# Substitutions in a nanobody against a PASTA domain-containing protein

A tryptophan carried on a loop was the most distinctive residue of the site examined on the target, a PASTA domain-containing protein. The site also took in strands and other loops bearing aromatic, aliphatic and charged side chains.

Target sequence, possibly a single domain of the protein: MAKTHTAQISPARGPWVLYVVLLNAPGVPWPEYEFAPGETVPTLAERSRALNALGYVFTDGTEWRWNEVTVTPGDPTSAVRLFASIEVEEASG

Starting nanobody (VHH) sequence: QLQLVESGGGLVQAGGSMRLSCAASRNFYIDVVGWHRQAPGKQRELVAKIVYTASDAADSVKGRFTISRDNTKNTVYLQMNSLKVEDTAVYYCAAGEPPSTDDYWGQGTQVTVSS

The two are predicted to dock like this:
Amino acid sequence: MAKTHTAQISPARGPWVLYVVLLNAPGVPWPEYEFAPGETVPTLAERSRALNALGYVFTDGTEWRWNEVTVTPGDPTSAVRLFASIEVEEASG
Amino acid sequence: QLQLVESGGGLVQAGGSMRLSCAASRNFYIDVVGWHRQAPGKQRELVAKIVYTASDAADSVKGRFTISRDNTKNTVYLQMNSLKVEDTAVYYCAAGEPPSTDDYWGQGTQVTVSS
């Protein structure tokens, strides 16, 4: 079976970035892709192309899972930060 | 910006355990958080890192050190078990915009393991 990893997207202090979390490889930088600057969340197609450019495909039967956190805990008027994750595996060569 | 404060260091005998804490001034759940250490005369090295629920540890400490988080307290922990004299170092908490762990640094906490 192909080994699975987690891919995540989050807003950096500018553009959205997609990266693949590599476990058991502490000296290896995680593969990353920076999307064009802008306010919009990368589309499903943009995310898929970015992942494929890094050499990965999403695992069959998985969907992006979105999460939110408040910048200021306990404050209902707080700004919210969004992020998402999905399971991926190395593309077949 | 993001301020990080480490605590929990001190003197411990070899074979002992210790838990370090890294408290943040804002929610940093989506940042990559890492524990680094630097022994005298050595280069600073990444020991463990965590983002969301995914984590990893360096081979030299794997099985002995565990990184975890408590999002309700904006705190990341490093549980260190089976400590060895060679684990003696200043331990730093760092965080960064994914996938980086080095945009923001704490002041460090000393861990000394005596034989």

All structures and effects on binding were a prediction model's estimates, presumably reasonable but never measured. Residues were numbered sequentially along each chain, not by an antibody scheme. Each mutant was made from, and compared with, the best design up to that point, called the template.

1. The D56Y mutant was predicted to bind better than the starting design and became the template. The starting nanobody could not be placed reliably on the target, whereas Y56, in CDR2, lay against target loop residues L23, N24 and P26. An aromatic ring probably suited this largely nonpolar patch better than a short, charged aspartate.

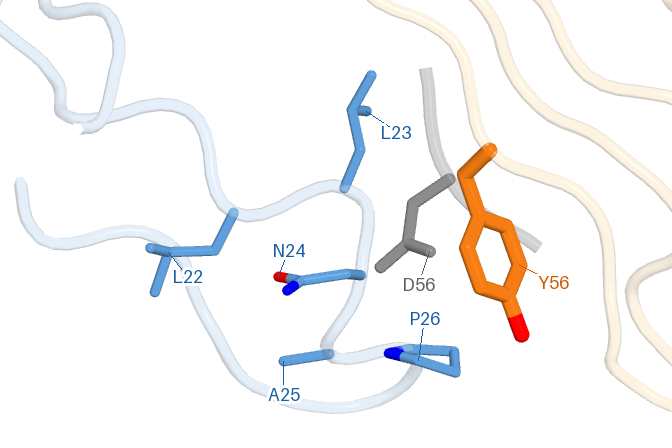
D56Y, with the old side chain in gray, the new one in orange, and target residues including L23, N24 and P26 in blue. In every panel, a dashed line is a polar contact in that particular model; a bond that most other predictions lack is treated as absent in the text.

2. According to the prediction, the V51W mutant bound worse than the template. V51, in CDR2, had rested on target V21 and L23, and with tryptophan there the model found no dependable binding arrangement. The indole may have been too bulky for a space that fitted valine.

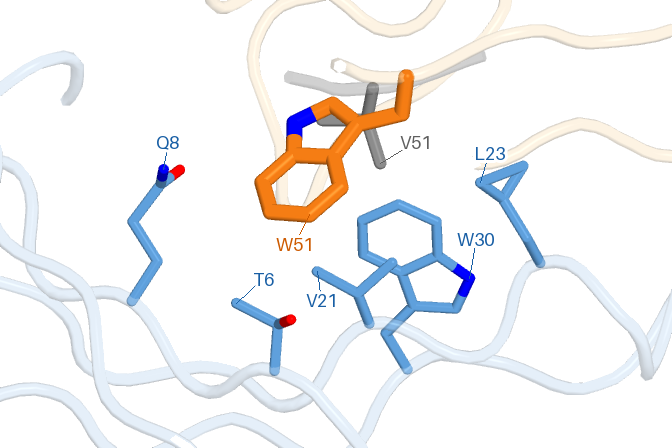
V51W near target V21, L23 and W30.

3. With Y52G in place, the binder was expected to roughly match the template, which was retained. Y52, in CDR2, had hydrogen-bonded to target N67 and leaned on N67 and F83, while glycine only grazed target Q8. In this template, the tyrosine's contacts apparently brought little net benefit.

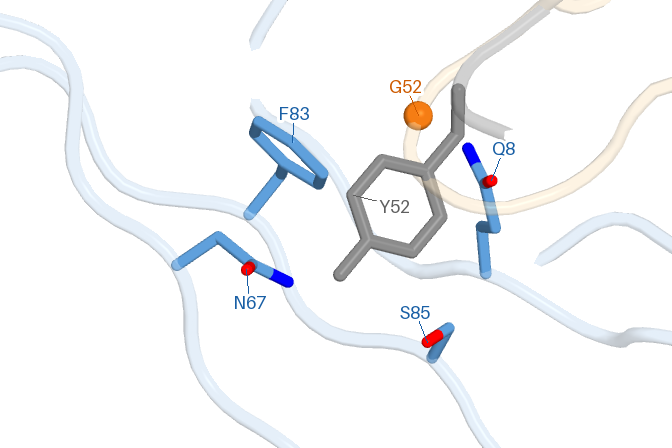
Y52G beside target Q8, N67 and F83.

4. When edited by E97D, the binder was predicted to bind far less strongly. E97, in CDR3, had touched target A12 and formed a salt bridge with target R13, but the mutant had no reliable placement. Aspartate keeps the charge on a chain one methylene shorter, so reach may have mattered in this template's geometry.

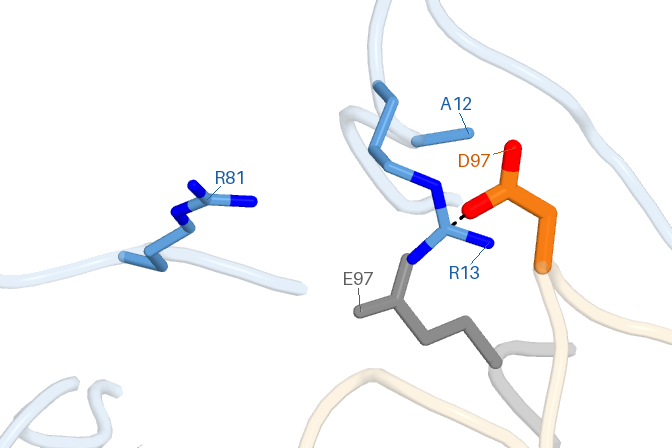
E97D with target A12, R13 and R81.

5. Introduced into the template, P99V produced a loss in computed binding. P99, in CDR3, had sat against target V17, Y19 and E32, and the valine mutant could not be positioned with confidence. Valine is also small and nonpolar, which suggested that proline's ring shape or its restraint of the backbone was important.

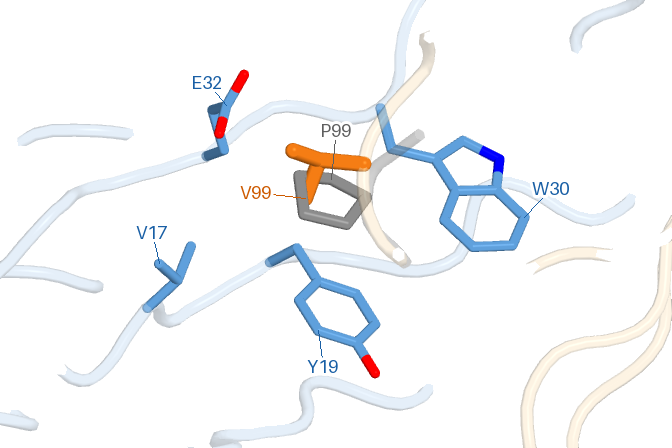
P99V among target V17, Y19, W30 and E32.

6. The Y52F mutant showed no clear predicted gain or loss and was not carried forward. Without the hydroxyl, the hydrogen bond to target N67 disappeared, and the ring lay on target Q8 and F83. Elsewhere, binder T101 met target W30 and binder P99 left target V17. As with glycine, the bond to N67 seemed dispensable.

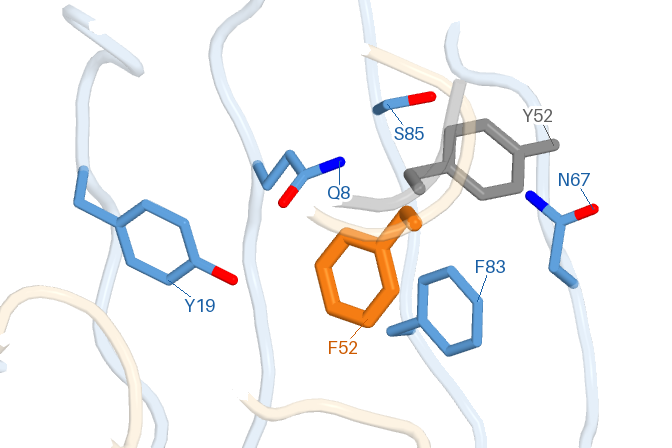
Y52F beside target Q8, N67 and F83.

7. According to the prediction, the Y104N mutant bound much like the template, which stayed in place. Y104, in CDR3, had hydrogen-bonded to target R13, whereas asparagine made no lasting contact. Binder T101 gained contact with target W30, and binder R26 was no longer close to the like-charged target R81. These changes were either minor or offset one another.

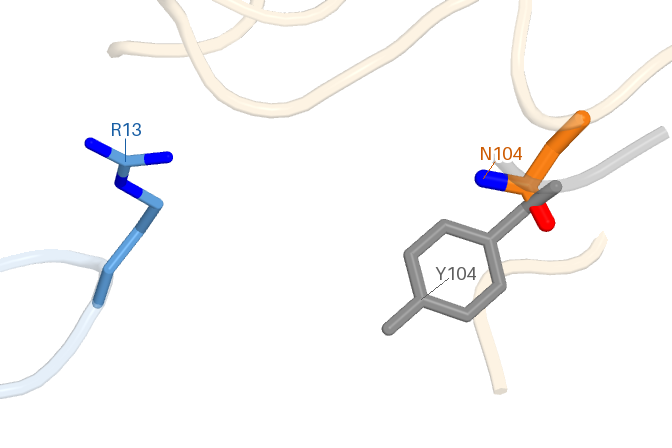
Y104N with target R13.

8. With V32T in place, the binder was predicted to fall far short of the template. V32, in CDR1, had pressed against target W30, and the mutant gave no trustworthy complex. Threonine has nearly the shape of valine but exchanges a methyl for a hydroxyl, so the likely cost was a polar group in a nonpolar contact.

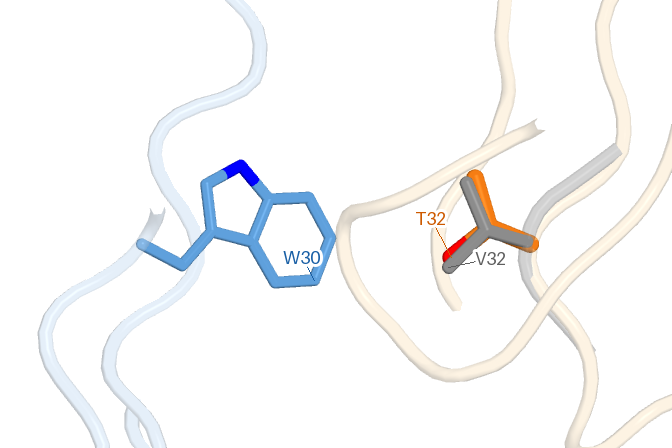
V32T laid onto the earlier design's pose, beside target W30.

9. When edited by D31P, the binder was predicted to bind far more strongly, and this mutant, carrying D31P+D56Y, became the template. D31, in CDR1, had made no persistent contact, and proline only brushed target R81. The larger changes were nearby. Binder Y29 settled onto target V71 and formed a backbone-to-backbone hydrogen bond with it, while binder N27 left V71 and moved its hydrogen bond from the backbone of target T70 to that of P73. Proline may have held CDR1 in a shape suited to this stretch of the target. Binder R26 also parted from target R81, although that had brought no gain in the Y104N mutant.

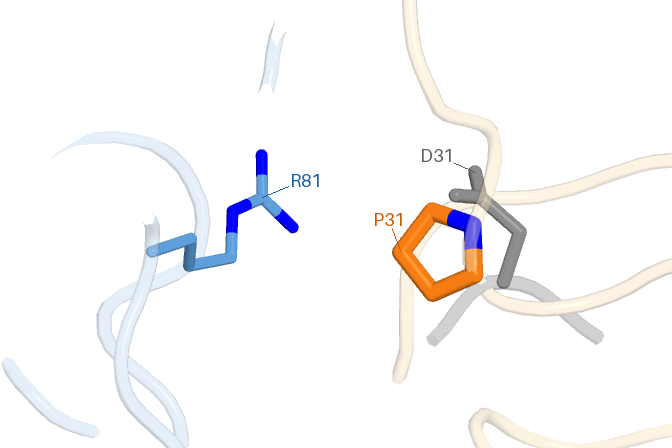
D31P with target R81.

10. Introduced into the template, A54L produced a gain in predicted binding and was carried forward with D31P+D56Y. A54, in CDR2, had lacked a stable contact, whereas leucine reached target T6 and V21. Binder P99 also gained contact with target W30, and binder K49 lost contact with target L23. The longer side chain probably buried nonpolar surface beyond the reach of alanine.

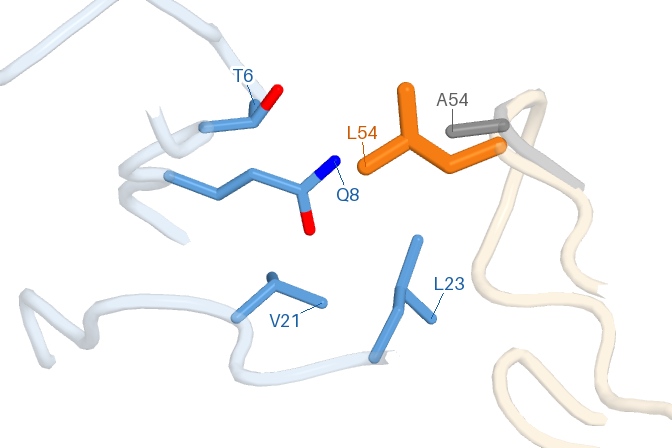
A54L near target T6, Q8, V21 and L23.

11. The P98E mutant was predicted to bind far worse and was dropped. P98, in CDR3, had lain on the ring of target Y19, while glutamate touched target A12 instead. Contacts shifted widely: binder V51 and L54 left target V21, and framework residue L46 of the binder left target P26. New contacts, including binder K49 with target W30, did not compensate. Losing a rigid ring against an aromatic face may have disturbed the whole interface.

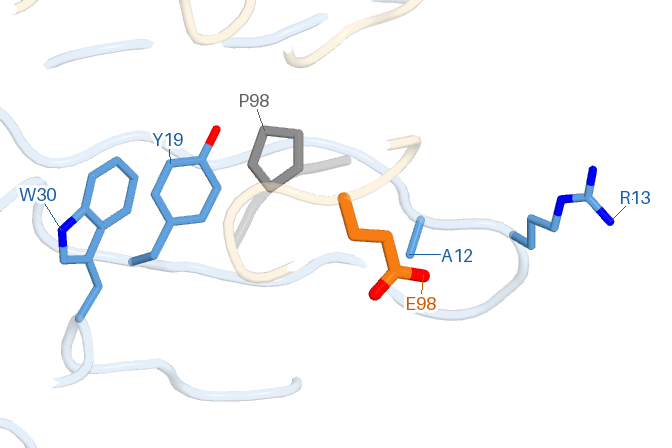
P98E among target A12, R13, Y19 and W30.

12. According to the prediction, the Y52S mutant bound far worse than the template. By this stage binder Y52 lay among target S10, V69, R81 and F83 and hydrogen-bonded to R81. Serine kept only F83 from that set and bonded to target Q8, while binder V51 gained target L23. Glycine had been tolerated here in an earlier template, so the tyrosine had probably become important with its new surroundings.

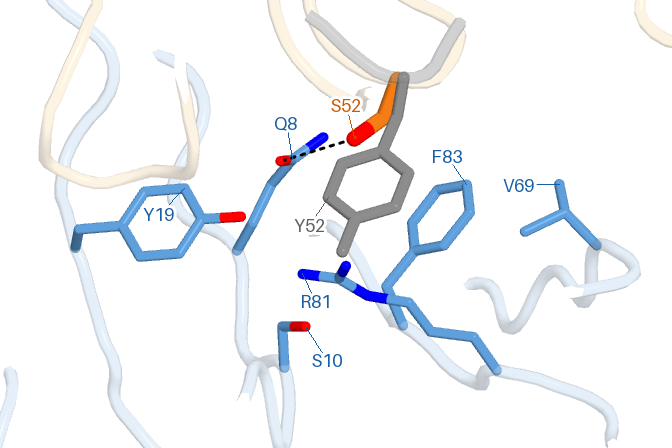
Y52S among target Q8, S10, V69, R81 and F83.

13. With Y52L in place, the binder was expected to underperform the template. Leucine touched target F83 but lost target S10, V69 and R81, including the hydrogen bond. The penalty was smaller than with serine, suggesting that nonpolar bulk replaced part of the tyrosine's contribution in this template.

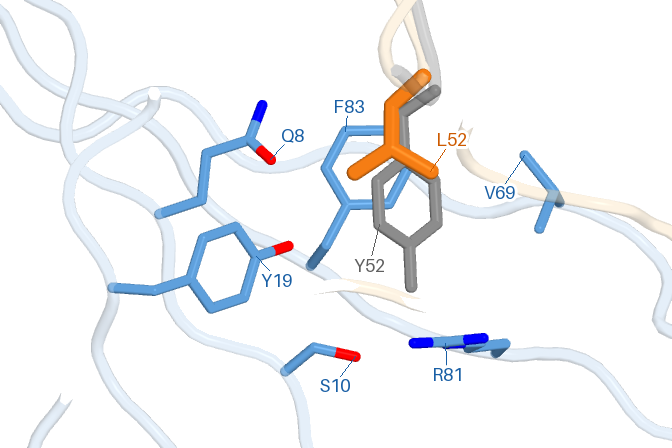
Y52L among target S10, V69, R81 and F83.

14. When edited by P98A, the binder was predicted to bind far less strongly. Alanine lost proline's contact with target Y19 and only skimmed target A12 and R13. Binder L46 and V51 again left target P26 and V21, respectively, and gains such as a hydrogen bond from binder S100 to target E32 did not make up the loss. Since a neutral residue also fared badly, the absence of proline better explained the P98E result than charge alone.

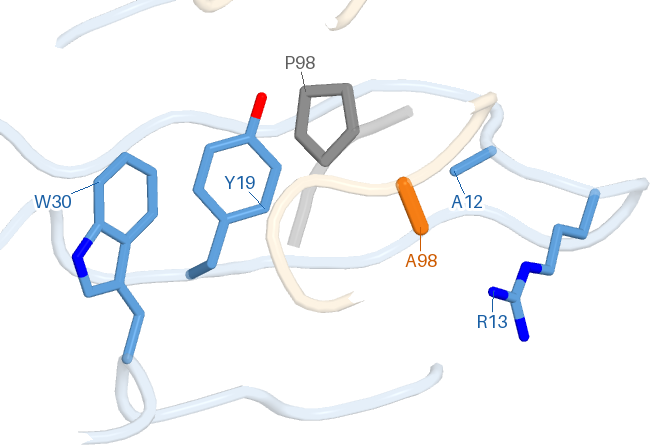
P98A near target A12, R13 and Y19.

15. Introduced into the current template, E97D produced essentially no change in computed binding and was not adopted. Both glutamate and aspartate touched target A12 and formed a salt bridge with target R81, although binder P99 lost target W30. The same substitution had been very costly when the partner was target R13. R81 was apparently within reach of either acid, which showed how a result could depend on the template.

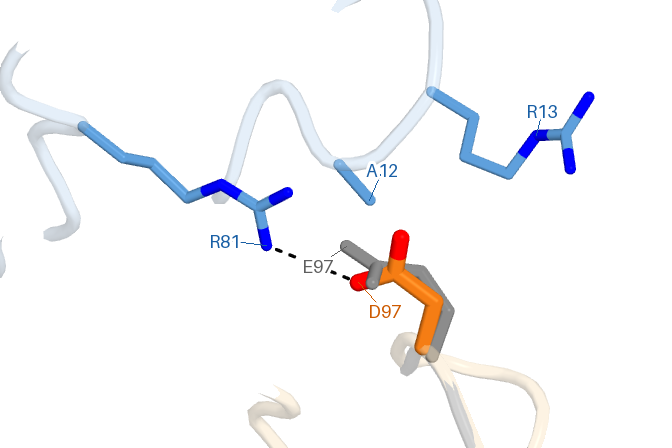
E97D with target A12, R13 and R81.

16. The Y29W mutant was predicted to bind worse and was set aside. In CDR1, tryptophan preserved tyrosine's contacts with target V69, V71 and P73, and the backbone hydrogen bond with V71. Elsewhere, binder Y52 lost target V69, binder P99 lost target W30, and binder T53 gained target F83. The contacts at position 29 itself did not explain the loss.

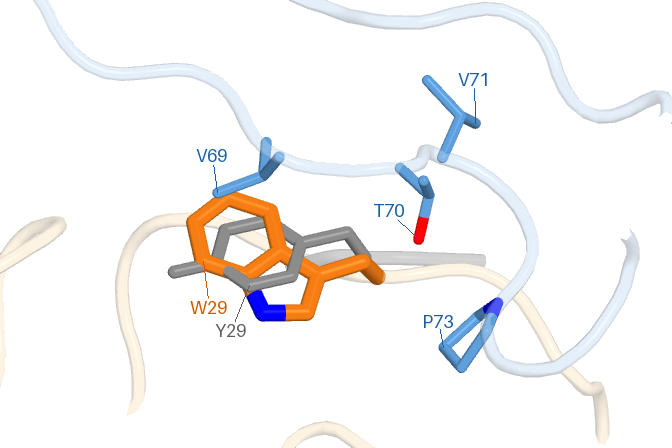
Y29W along target V69, T70, V71 and P73.

17. According to the prediction, the T53I mutant bound about as well as the template, which was retained. T53, in CDR2, had scarcely reached target F83, and isoleucine made fuller contact. Binder Y52 and P99 lost target V69 and W30, respectively, possibly cancelling a benefit. The same losses had accompanied Y29W, so they were unlikely to account for that result alone.

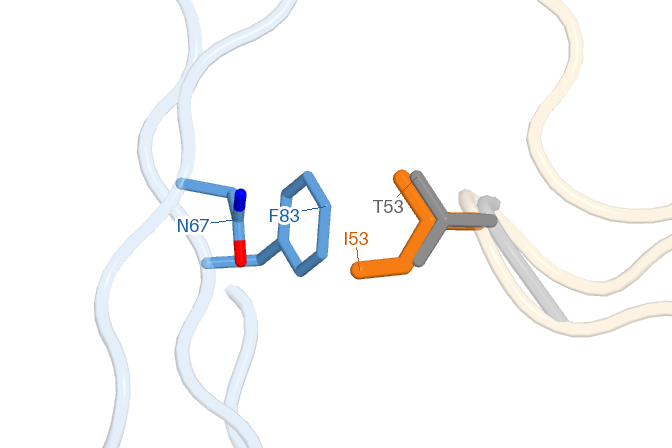
T53I beside target N67 and F83.

18. With P99F in place, the binder was predicted to fall far below the template. Phenylalanine kept proline's contacts with target V17, Y19 and E32 but not W30. Binder T101 also lost W30, binder L46 lost target P26, and binder Y52 lost target V69. Together with P99V, this suggested a need for proline's compact, restrained ring that hydrophobicity alone could not meet.

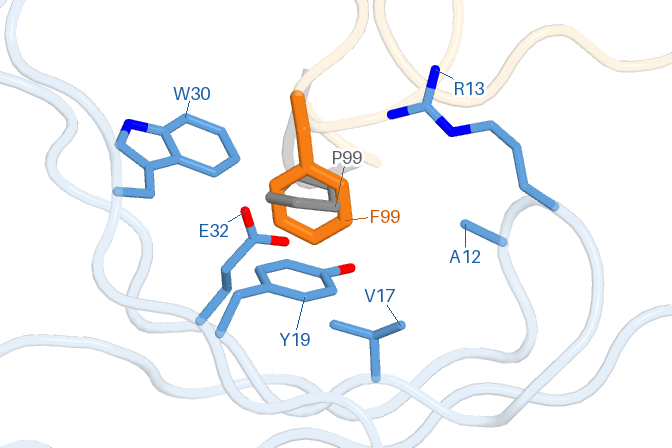
P99F among target V17, Y19, W30 and E32.

19. When edited by P98W, the binder was expected to bind far less strongly. Tryptophan kept the contact with target Y19 and added target A12 and V17. However, target R81 lost both its hydrogen bond to binder Y52 and its salt bridge to binder E97, and binder P99 left target E32. The large ring probably displaced its neighbours, and like glutamate and alanine it lacked proline's backbone restraint.

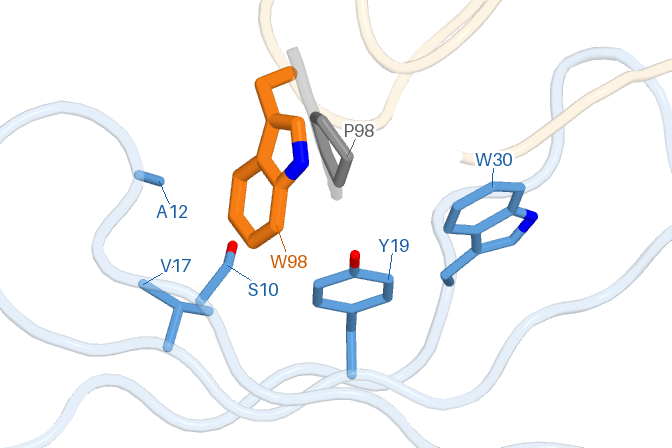
P98W among target A12, V17, Y19 and W30.

The best design overall was D31P+A54L+D56Y. It had a confidently modelled interface and was predicted to bind far better than the starting nanobody.

Final sequence: QLQLVESGGGLVQAGGSMRLSCAASRNFYIPVVGWHRQAPGKQRELVAKIVYTLSYAADSVKGRFTISRDNTKNTVYLQMNSLKVEDTAVYYCAAGEPPSTDDYWGQGTQVTVSS

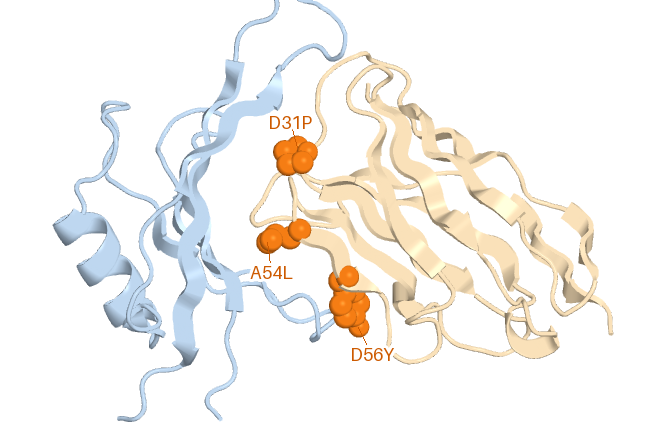
The whole final complex, with the target in pale blue, the binder in pale orange and the side chains that differ from the start as orange spheres.

Overall, the predictions favored a binder with restrained loops and closely fitted nonpolar side chains. In CDR1 they favored proline at 31, probably for loop shape, and tyrosine over tryptophan at 29, against target V69, V71 and P73. Position 32 did far better with valine than with polar threonine. In CDR2 they favored a compact valine at 51 by target V21 and W30, leucine at 54 on target T6 and V21, and tyrosine at 56 on target L23 and N24. Tyrosine at 52 was preferred once it lay against target R81 and its neighbours. In CDR3 they favored prolines at 98 and 99 over target Y19, with P99 also reaching target W30. An acid at 97 paired with a target arginine, and glutamate was the safer choice across templates.

The predictions argued against replacing either CDR3 proline, placing tryptophan at binder positions 29 or 51, adding polarity at 32, or shrinking Y52 in the final interface. Binder positions 53 and 104 each tolerated the one substitution tried. Additional contact from a larger side chain did not by itself ensure better predicted binding, especially when neighbouring interactions were lost.